# Side-chain substitutions in a minibinder against a bacterial LIC12192 family protein

The target was a bacterial sporadic carbohydrate cluster protein of the LIC12192 family. Its site consisted mainly of one helix and the loop that follows it, bordered by a short strand, part of another helix and a loop near the N terminus.

Target sequence: MKKLRGYIFARPFMGERAPQHVQNIILRDYCTKRGYELLLAATEYAMPDSFMILESVLDDLASVDGIVFYSLYQLPTQPVQRKSVYSRALAAGKSLHFAVEGMSIAKQQDVDSVEQCLLVKATLDHCVTQVEG

Starting minibinder, 90 residues: SVDMKIKLKALKESYEDVVRLAQKLDEEGIKRVARELIKAYEESGAKPKVFEVNINLFIFKARKLPIKPEIIDRLENEIMKRFAEAVKRQ

Folding the sequences together gives this model.
């Protein structure tokens, strides 16, 4: 049975409050449906743009079969940091999972799908939403 | 690359149509936005899972607009219906 380290946020997510127990429920549902064992989640610091806990989880990848994020939108905002996350997981032979989206990265080609979703989000975040009145 | 930018432009234009029609989005407008969005999906060649994720994000952001929730529910239903049909056509 594959063992996945959970990863959740203590800070707001996409402009919404995402209670940690709700994040953990979604992680558990993802893992149960796929026959994975969910290990106790690591909670990222509330400080904006902190990924110190994610870095610690990546440093300990040898002890797990992968990481399950609550959402792919919790990946680092900087492309260089995301590239590091992907390369470290793939080089170690470990998988990354995104519970809300039902997506995962186990091979290099899976990265393109996740990156497309992030690019769409960046595009929509910059759309004009005001109608001149 | 270039193909990605073209797909994003169509997605951006579809979202901007929702914003522009926010106070007057009717059944014909709902069907038009849904049809154009699914057409952009089919032309993009994106994997169904990727487009499903992007549709969900589209609706999530649309719900933050000053539009009656019932209108957004109708739009979501029309989009998801057309998406399911498009996936069956493969």
């Amino acid at each position: 049975m594959k063992k996945l380290r959970g990863y959740i946020f203590a800070r707001p997510f996409m402009g919404e409050r995402a209670p940690q127990h709700v994040q953990n429920i979604i992680l558990r549902d993802y893992c149960t449906k796929r026959g994975y064992e969910l290990l106790l989640a690591a909670t990222e610091y509330a400080m904006p743009d902190s990924f110190m806990i994610l870095e610690s989880v990546l440093d300990d990848l040898a002890s797990v079969d992968g990481i399950v994020f609550y959402s792919l939108y919790q990946l680092p905002t900087q492309p260089v940091q995301r590239k590091s996350v992907y390369s470290r997981a793939l080089a170690a032979g470990k998988s990354l999972h995104f519970a809300v989206e039902g997506m995962s990265i186990a091979k290099q080609q899976d990265v393109d799908s996740v990156e497309q979703c992030l690019l769409v989000k960046a595009t929509l975040d910059h759309c004009v939403t005001q109608v001149e009145g | 690359s270039v193909d990605m930018k073209i797909k994003l432009k169509a997605l951006k234009e579809s979202y901007e149509d929702v914003v522009r029609l926010a106070q007057k989005l009717d059944e014909e407008g709902i069907k038009r936005v849904a049809r154009e969005l699914i057409k952009a999906y089919e032309e993009s060649g994106a994997k169904p899972k990727v487009f499903e994720v992007n549709i969900n994000l589209f609706i999530f952001k649309a719900r933050k607009l000053p539009i009656k929730p019932e209108i957004i529910d109708r739009l979501e239903n029309e989009i998801m219906k057309r998406f399911a049909e498009a996936v069956k056509r493969q």

All structures and binding effects described here were computed, and however plausible they seem, none was measured.

The target helix presented a nonpolar surface formed by C117, L119, V120 and L124, with the acidic residues E16, E101 and D125 around it. The starting binder met this site with helices 1 and 3. Each mutant was made from the running best, initially the starting design, and compared with it. All substitutions were in the binder.

## 1. L11E and N54Y

Predicted affinity fell sharply with L11E and N54Y. In the starting design, L11 on helix 1 had rested against target V120 and L124, while N54 on helix 3 also met V120. The mutant could not be placed reliably on the target. A carboxylate on this nonpolar patch, or a bulky ring at position 54, could have been responsible, but their effects were not separated.

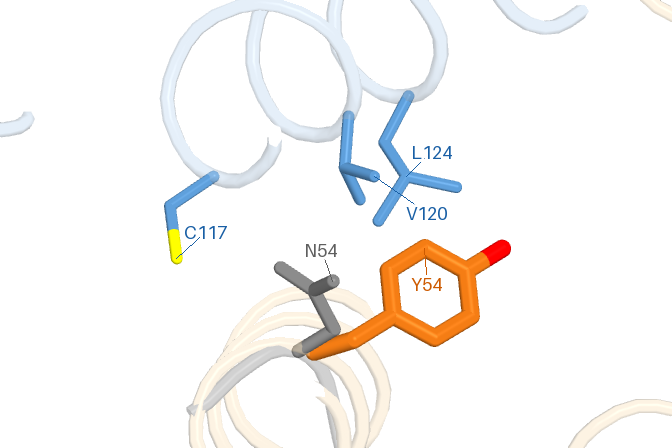
N54Y overlaid on the earlier pose near target C117, V120 and L124, with the old side chain gray, the new one orange and target residues blue. Throughout, dashed lines are the polar contacts of just the one model drawn; the text follows the consensus of the predictions, so the two can differ.

## 2. V50T and F60H

Combining V50T and F60H, both on helix 3, caused a large fall in predicted affinity. Binder V50 had touched target S113, and F60 had lain against target M14 and E16. No dependable complex emerged. Both substitutions added polarity, and histidine may have been a poorer partner than phenylalanine for the target methionine.

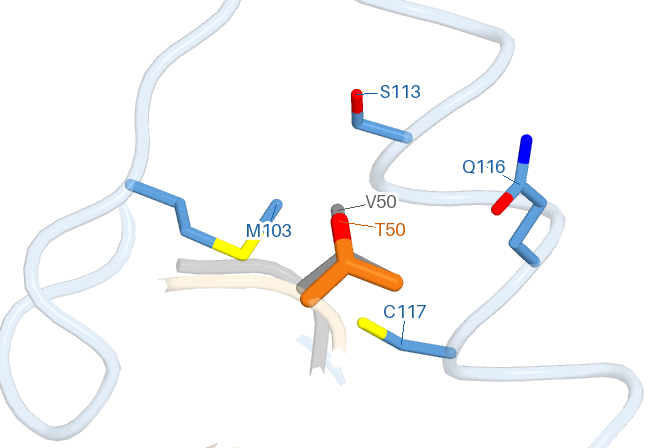
V50T superimposed on the earlier pose, beside target M103, S113, Q116 and C117.

## 3. L8F and V50E

With L8F and V50E, predicted affinity dropped steeply. L8 on binder helix 1 had fitted against target L119, V120 and T123, and binder V50 against target S113. The mutant's binding mode was uncertain, so crowding by the larger ring and the cost of partly burying a glutamate both remained possible explanations.

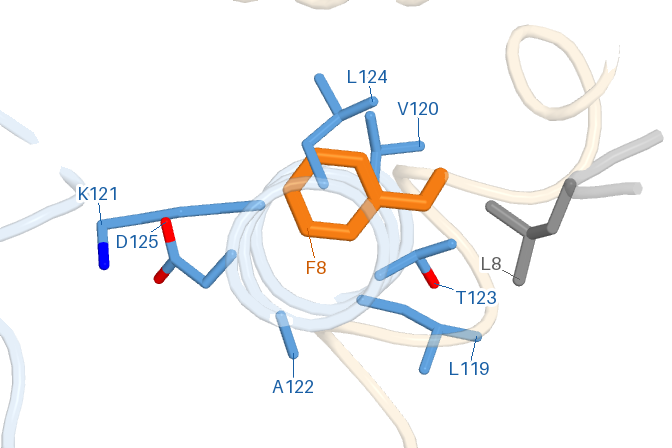
L8F placed on the earlier pose, along target residues L119 to D125.

## 4. L11Y and K47M

The L11Y and K47M mutant fell far below the running best in predicted affinity. It altered the leucine that had covered target V120 and L124, together with a loop lysine that only grazed target S113. No reliable arrangement was obtained, and the earlier contacts did not reveal which change mattered.

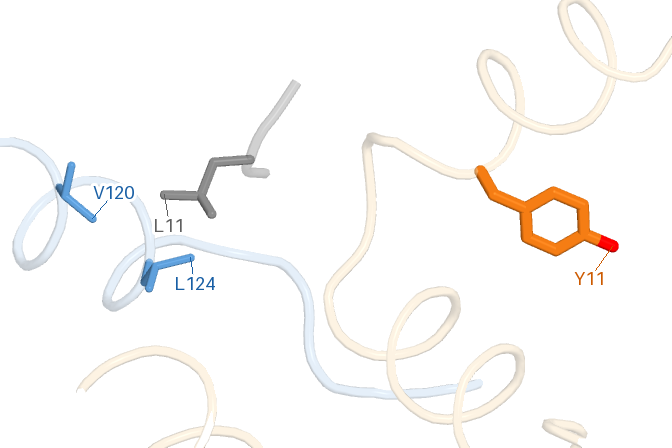
L11Y overlaid on the earlier pose, with target V120 and L124.

## 5. Y15N and K64Y

Predicted affinity fell heavily on introducing Y15N and K64Y. The ring of Y15, on binder helix 1, had spanned target L124 and C127, and K64 on helix 3 had formed a salt bridge with target E16. The mutant had no well-defined position. Asparagine was probably too small and polar to replace the ring, although the loss of charge at position 64 came with it.

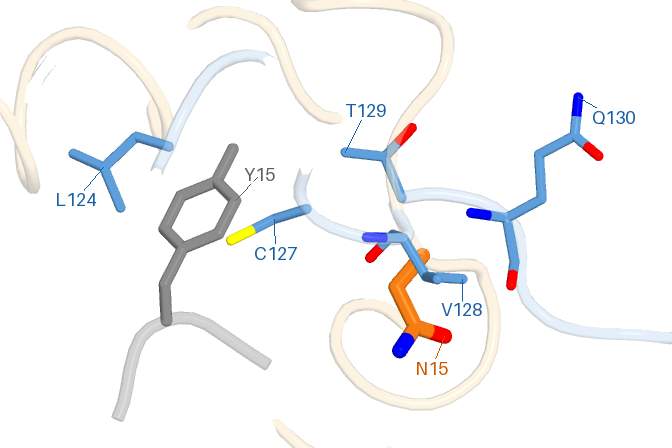
Y15N set on the earlier pose, near target L124, C127, V128 and T129.

## 6. K49S and L57D

K49S and L57D, both on helix 3, greatly lowered predicted affinity. Binder K49 had hydrogen-bonded to the backbone of target E101 and leaned on M103, while binder L57 had nestled among target Y73, V120, K121 and L124. The new complex could not be modelled with confidence. Aspartate would plausibly be costly to desolvate in that pocket, and serine lacked the reach of lysine.

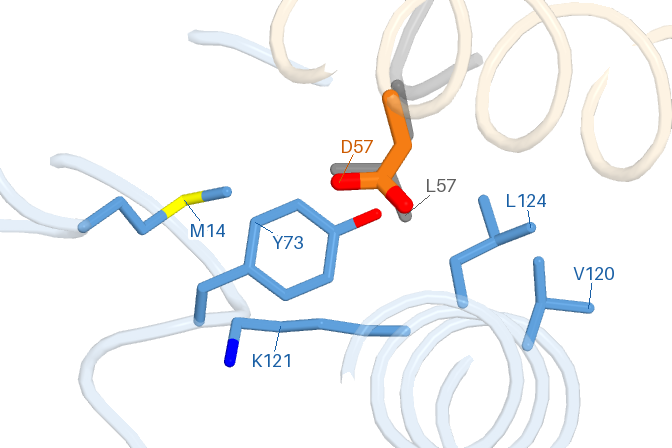
L57D superimposed on the earlier pose, among target M14, Y73, V120, K121 and L124.

## 7. P48A and N54G

Predicted affinity rose with P48A and N54G. Position 48 on helix 3 made no persistent target contact as either residue. Glycine at 54 only brushed target V120, where asparagine had packed, and binder M4 gained a contact with target L119. Removing a polar amide from a nonpolar surface may have eased the fit, or alanine may have suited the helix better. Both substitutions were carried forward in the new running best.

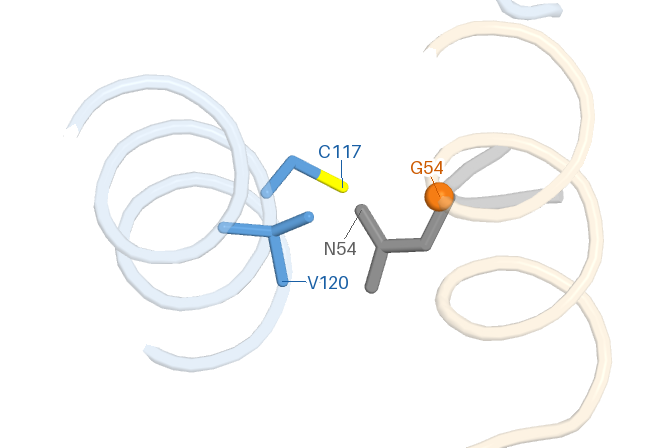
N54G beside target C117 and V120.

## 8. E16M and K49M

A large fall in predicted affinity followed E16M and K49M. Methionine at binder position 16, on helix 1, kept the contact with target C127 but lost a hydrogen bond to the backbone of V128. Likewise, binder M49 still touched target M103 but no longer bonded to the backbone of E101. Since packing survived at both positions, the loss of one or both hydrogen bonds was the likely cause.

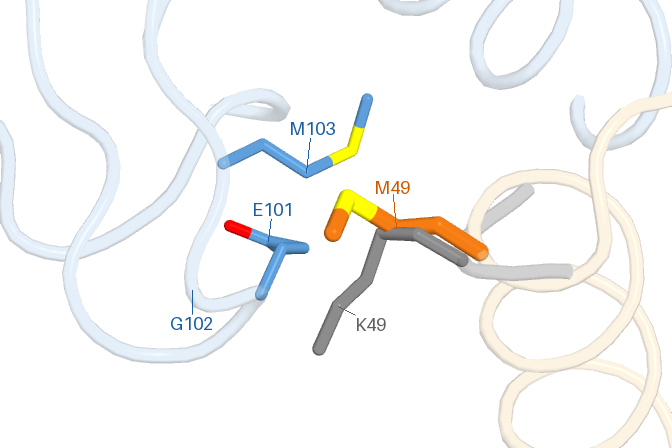
K49M next to target E101, G102 and M103.

## 9. V19A and V53E

Pairing V19A with V53E sent predicted affinity down sharply. In the running best, V19 on helix 1 had reached target T129, Q130 and V131, and V53 on helix 3 had sat against target E101 and C117. No trustworthy placement was found. Alanine offered the target loop less surface, and a glutamate at 53 may have been repelled by target E101.

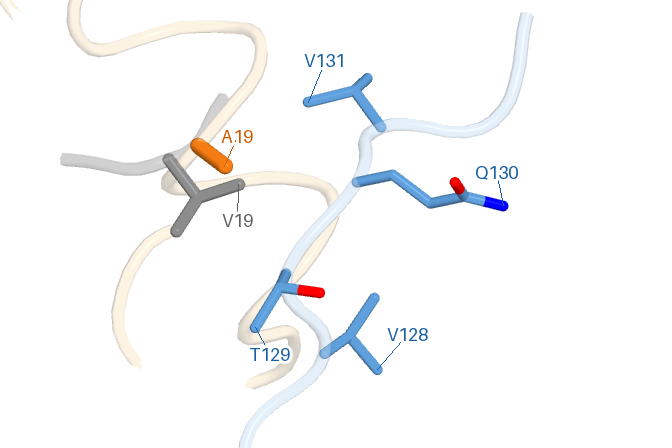
V19A laid over the earlier pose, with target V128, T129, Q130 and V131.

## 10. L11F and A22G

L11F together with A22G raised predicted affinity. Binder L11 had touched target V120, T123 and L124, whereas F11 retained only V120. Loop position 22 had no lasting target contact before or after. The contacts therefore did not explain the gain, and neither substitution could be credited alone. This mutant became the running best, with both changes retained.

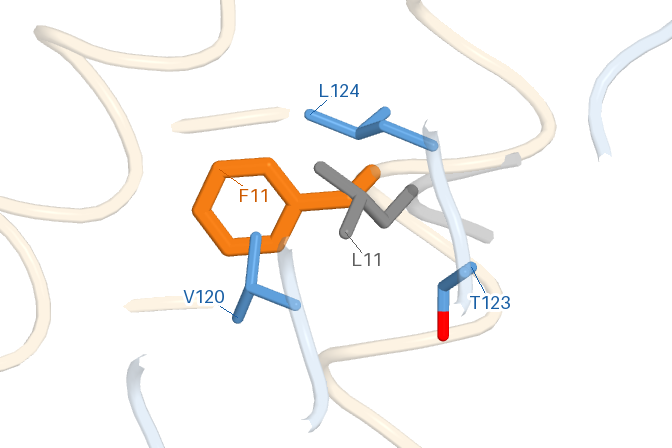
L11F facing target V120, T123 and L124.

## 11. K47E and K61R

Predicted affinity held steady with K47E and K61R. Binder E47 hydrogen-bonded to target S113, which lysine had scarcely reached. On helix 3, R61 preserved the salt bridge to target D125, but gave up packing on L124 and D125 and lay near the like charge of target K121. Elsewhere, binder V50 gained target C117 and binder L57 lost target V120. Gains and losses may have cancelled, and the running best was kept.

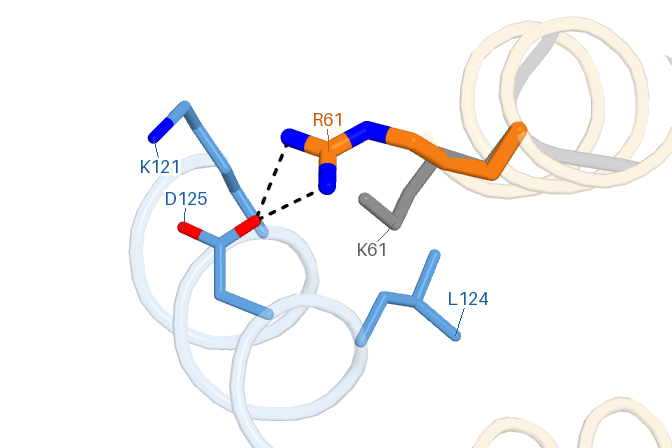
K61R with target K121, L124 and D125.

## 12. F11W and G54N

F11W and G54N left predicted affinity about the same. Tryptophan met target V120 as phenylalanine had, the restored asparagine again packed on V120, and binder M4 lost its contact with target L119. Glycine at 54 was thus dispensable, at least alongside W11. Neither substitution was adopted.

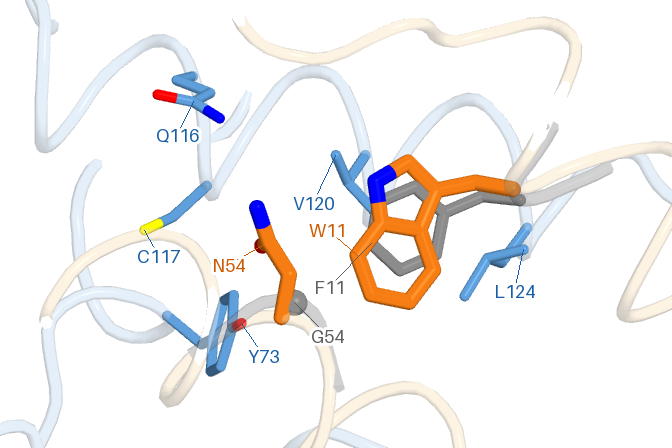
F11W and G54N among target Y73, Q116, C117, V120 and L124.

## 13. M4S and K64H

There was little change in predicted affinity with M4S and K64H. Serine on binder helix 1 gave up the methionine's contacts with target Q116 and L119, while histidine replaced the salt bridge to target E16 with a hydrogen bond. Neither the methionine's packing nor the full charge pair appeared essential. The running best stood.

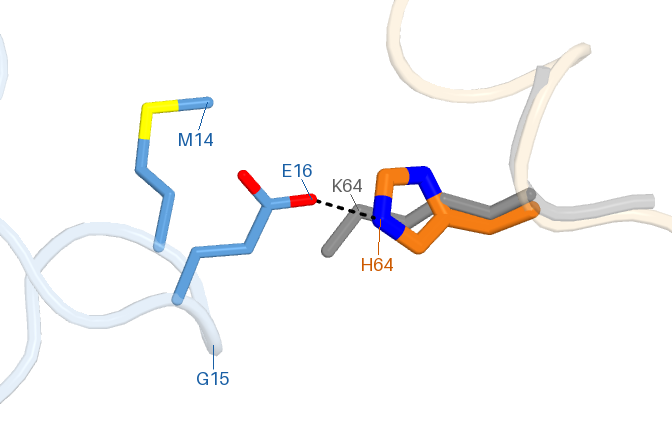
K64H near target M14, G15 and E16.

## 14. L57F and K64R

The mutant bearing L57F and K64R roughly matched the running best in predicted affinity and did not replace it. Binder F57 kept target Y73, K121 and L124 and exchanged V120 for M14. R64 maintained the salt bridge to target E16, while the binder's own E16 lost contact with target C127. The pocket around position 57 seemed able to accept a larger nonpolar side chain.

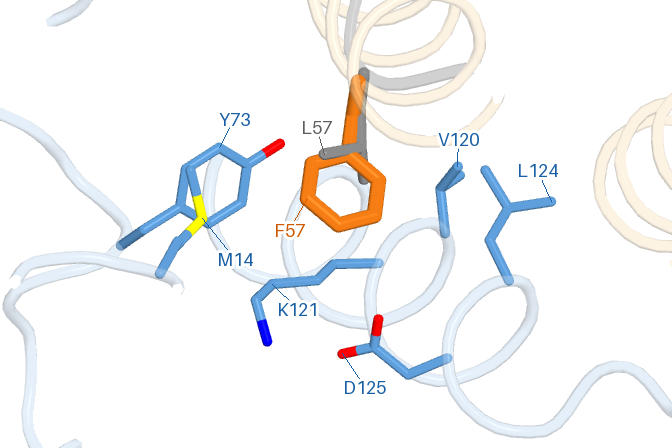
L57F surrounded by target M14, Y73, V120, K121 and L124.

## 15. K7E and Y15E

Predicted affinity fell steeply with K7E and Y15E, both on helix 1. Binder K7 had hydrogen-bonded to target Q116, but E7 found no stable partner. E15 kept target C127 and lost L124. The binder also shifted, separating its V19, L57 and F58 from target T129, V120 and L124, respectively. Together with mutant 5, this suggested that L124 favored nonpolar cover from position 15, though neither mutant isolated that position.

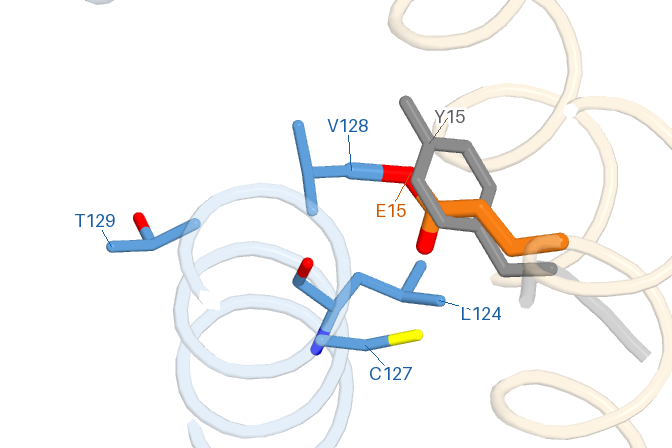
Y15E alongside target L124, C127, V128 and T129.

## 16. F11Y and K64N

With F11Y and K64N, predicted affinity hardly moved, and the running best remained. Tyrosine preserved the contact with target V120. Binder N64 lost the salt bridge and only skimmed target E16, and binder V50 lost target Q116. Since tyrosine at 11 was tolerated here, the fall in mutant 4 may have reflected K47M or the different surrounding sequence.

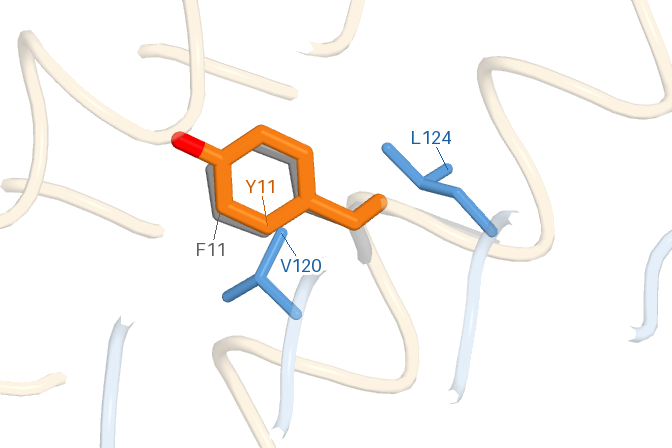
F11Y opposite target V120 and L124.

## 17. Y15F and V50T

Y15F and V50T produced no appreciable change in predicted affinity and were not retained. Binder F15 still covered target L124 and C127, suggesting that the ring mattered more than the hydroxyl. T50 kept target S113 but lost Q116, and binder L57 lost target V120. Tolerance of V50T pointed to F60H as the likelier cause of the fall in mutant 2, although the backgrounds differed.

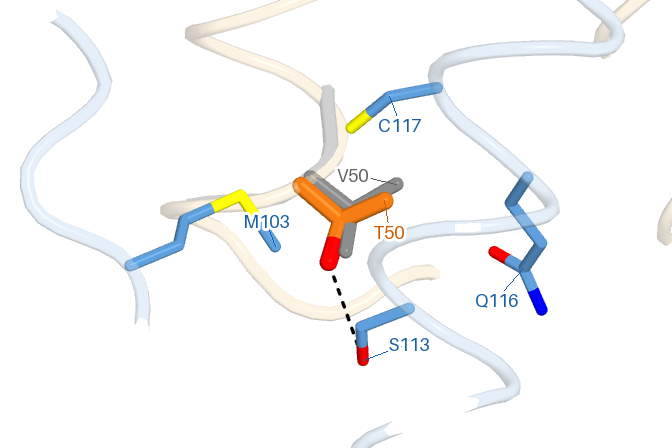
V50T near target M103, S113, Q116 and C117.

## The best design and the preferences of the site

The best design overall was mutant 10, which carried L11F, A22G, P48A and N54G. Its predicted affinity was far above that of the starting design, and its interface was modelled with confidence.

Final sequence: SVDMKIKLKAFKESYEDVVRLGQKLDEEGIKRVARELIKAYEESGAKAKVFEVGINLFIFKARKLPIKPEIIDRLENEIMKRFAEAVKRQ

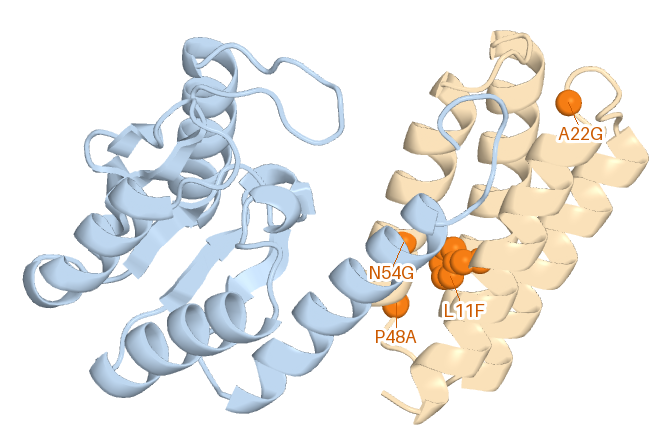
The whole final complex, with the target pale blue, the binder pale orange and the side chains that differ from the start as orange spheres.

The predictions favored a binder that covered the target helix around V120 and L124 with nonpolar side chains. On binder helix 1, this meant leucine at 8, an aromatic residue at 11, tyrosine or phenylalanine at 15, and valine at 19 against the following target loop. On helix 3, it meant valine or threonine at 50, valine at 53, glycine or asparagine at 54, leucine or phenylalanine at 57, and phenylalanine at 60 beside target M14.

Around this core, the favored designs kept polar links from binder K7 to target Q116, from binder K49 to the backbone of target E101, and from lysine or arginine at 61 to target D125. Binder positions 4 and 64 were more permissive.

The predictions most consistently disfavored acidic residues in the core, as every mutant with one at binder position 11, 15, 50, 53 or 57 fell sharply in predicted affinity. Tyrosine at 54, asparagine at 15, histidine at 60 and replacement of K49 also accompanied large predicted losses. Because substitutions always came in pairs, each of these single-position preferences remained an inference.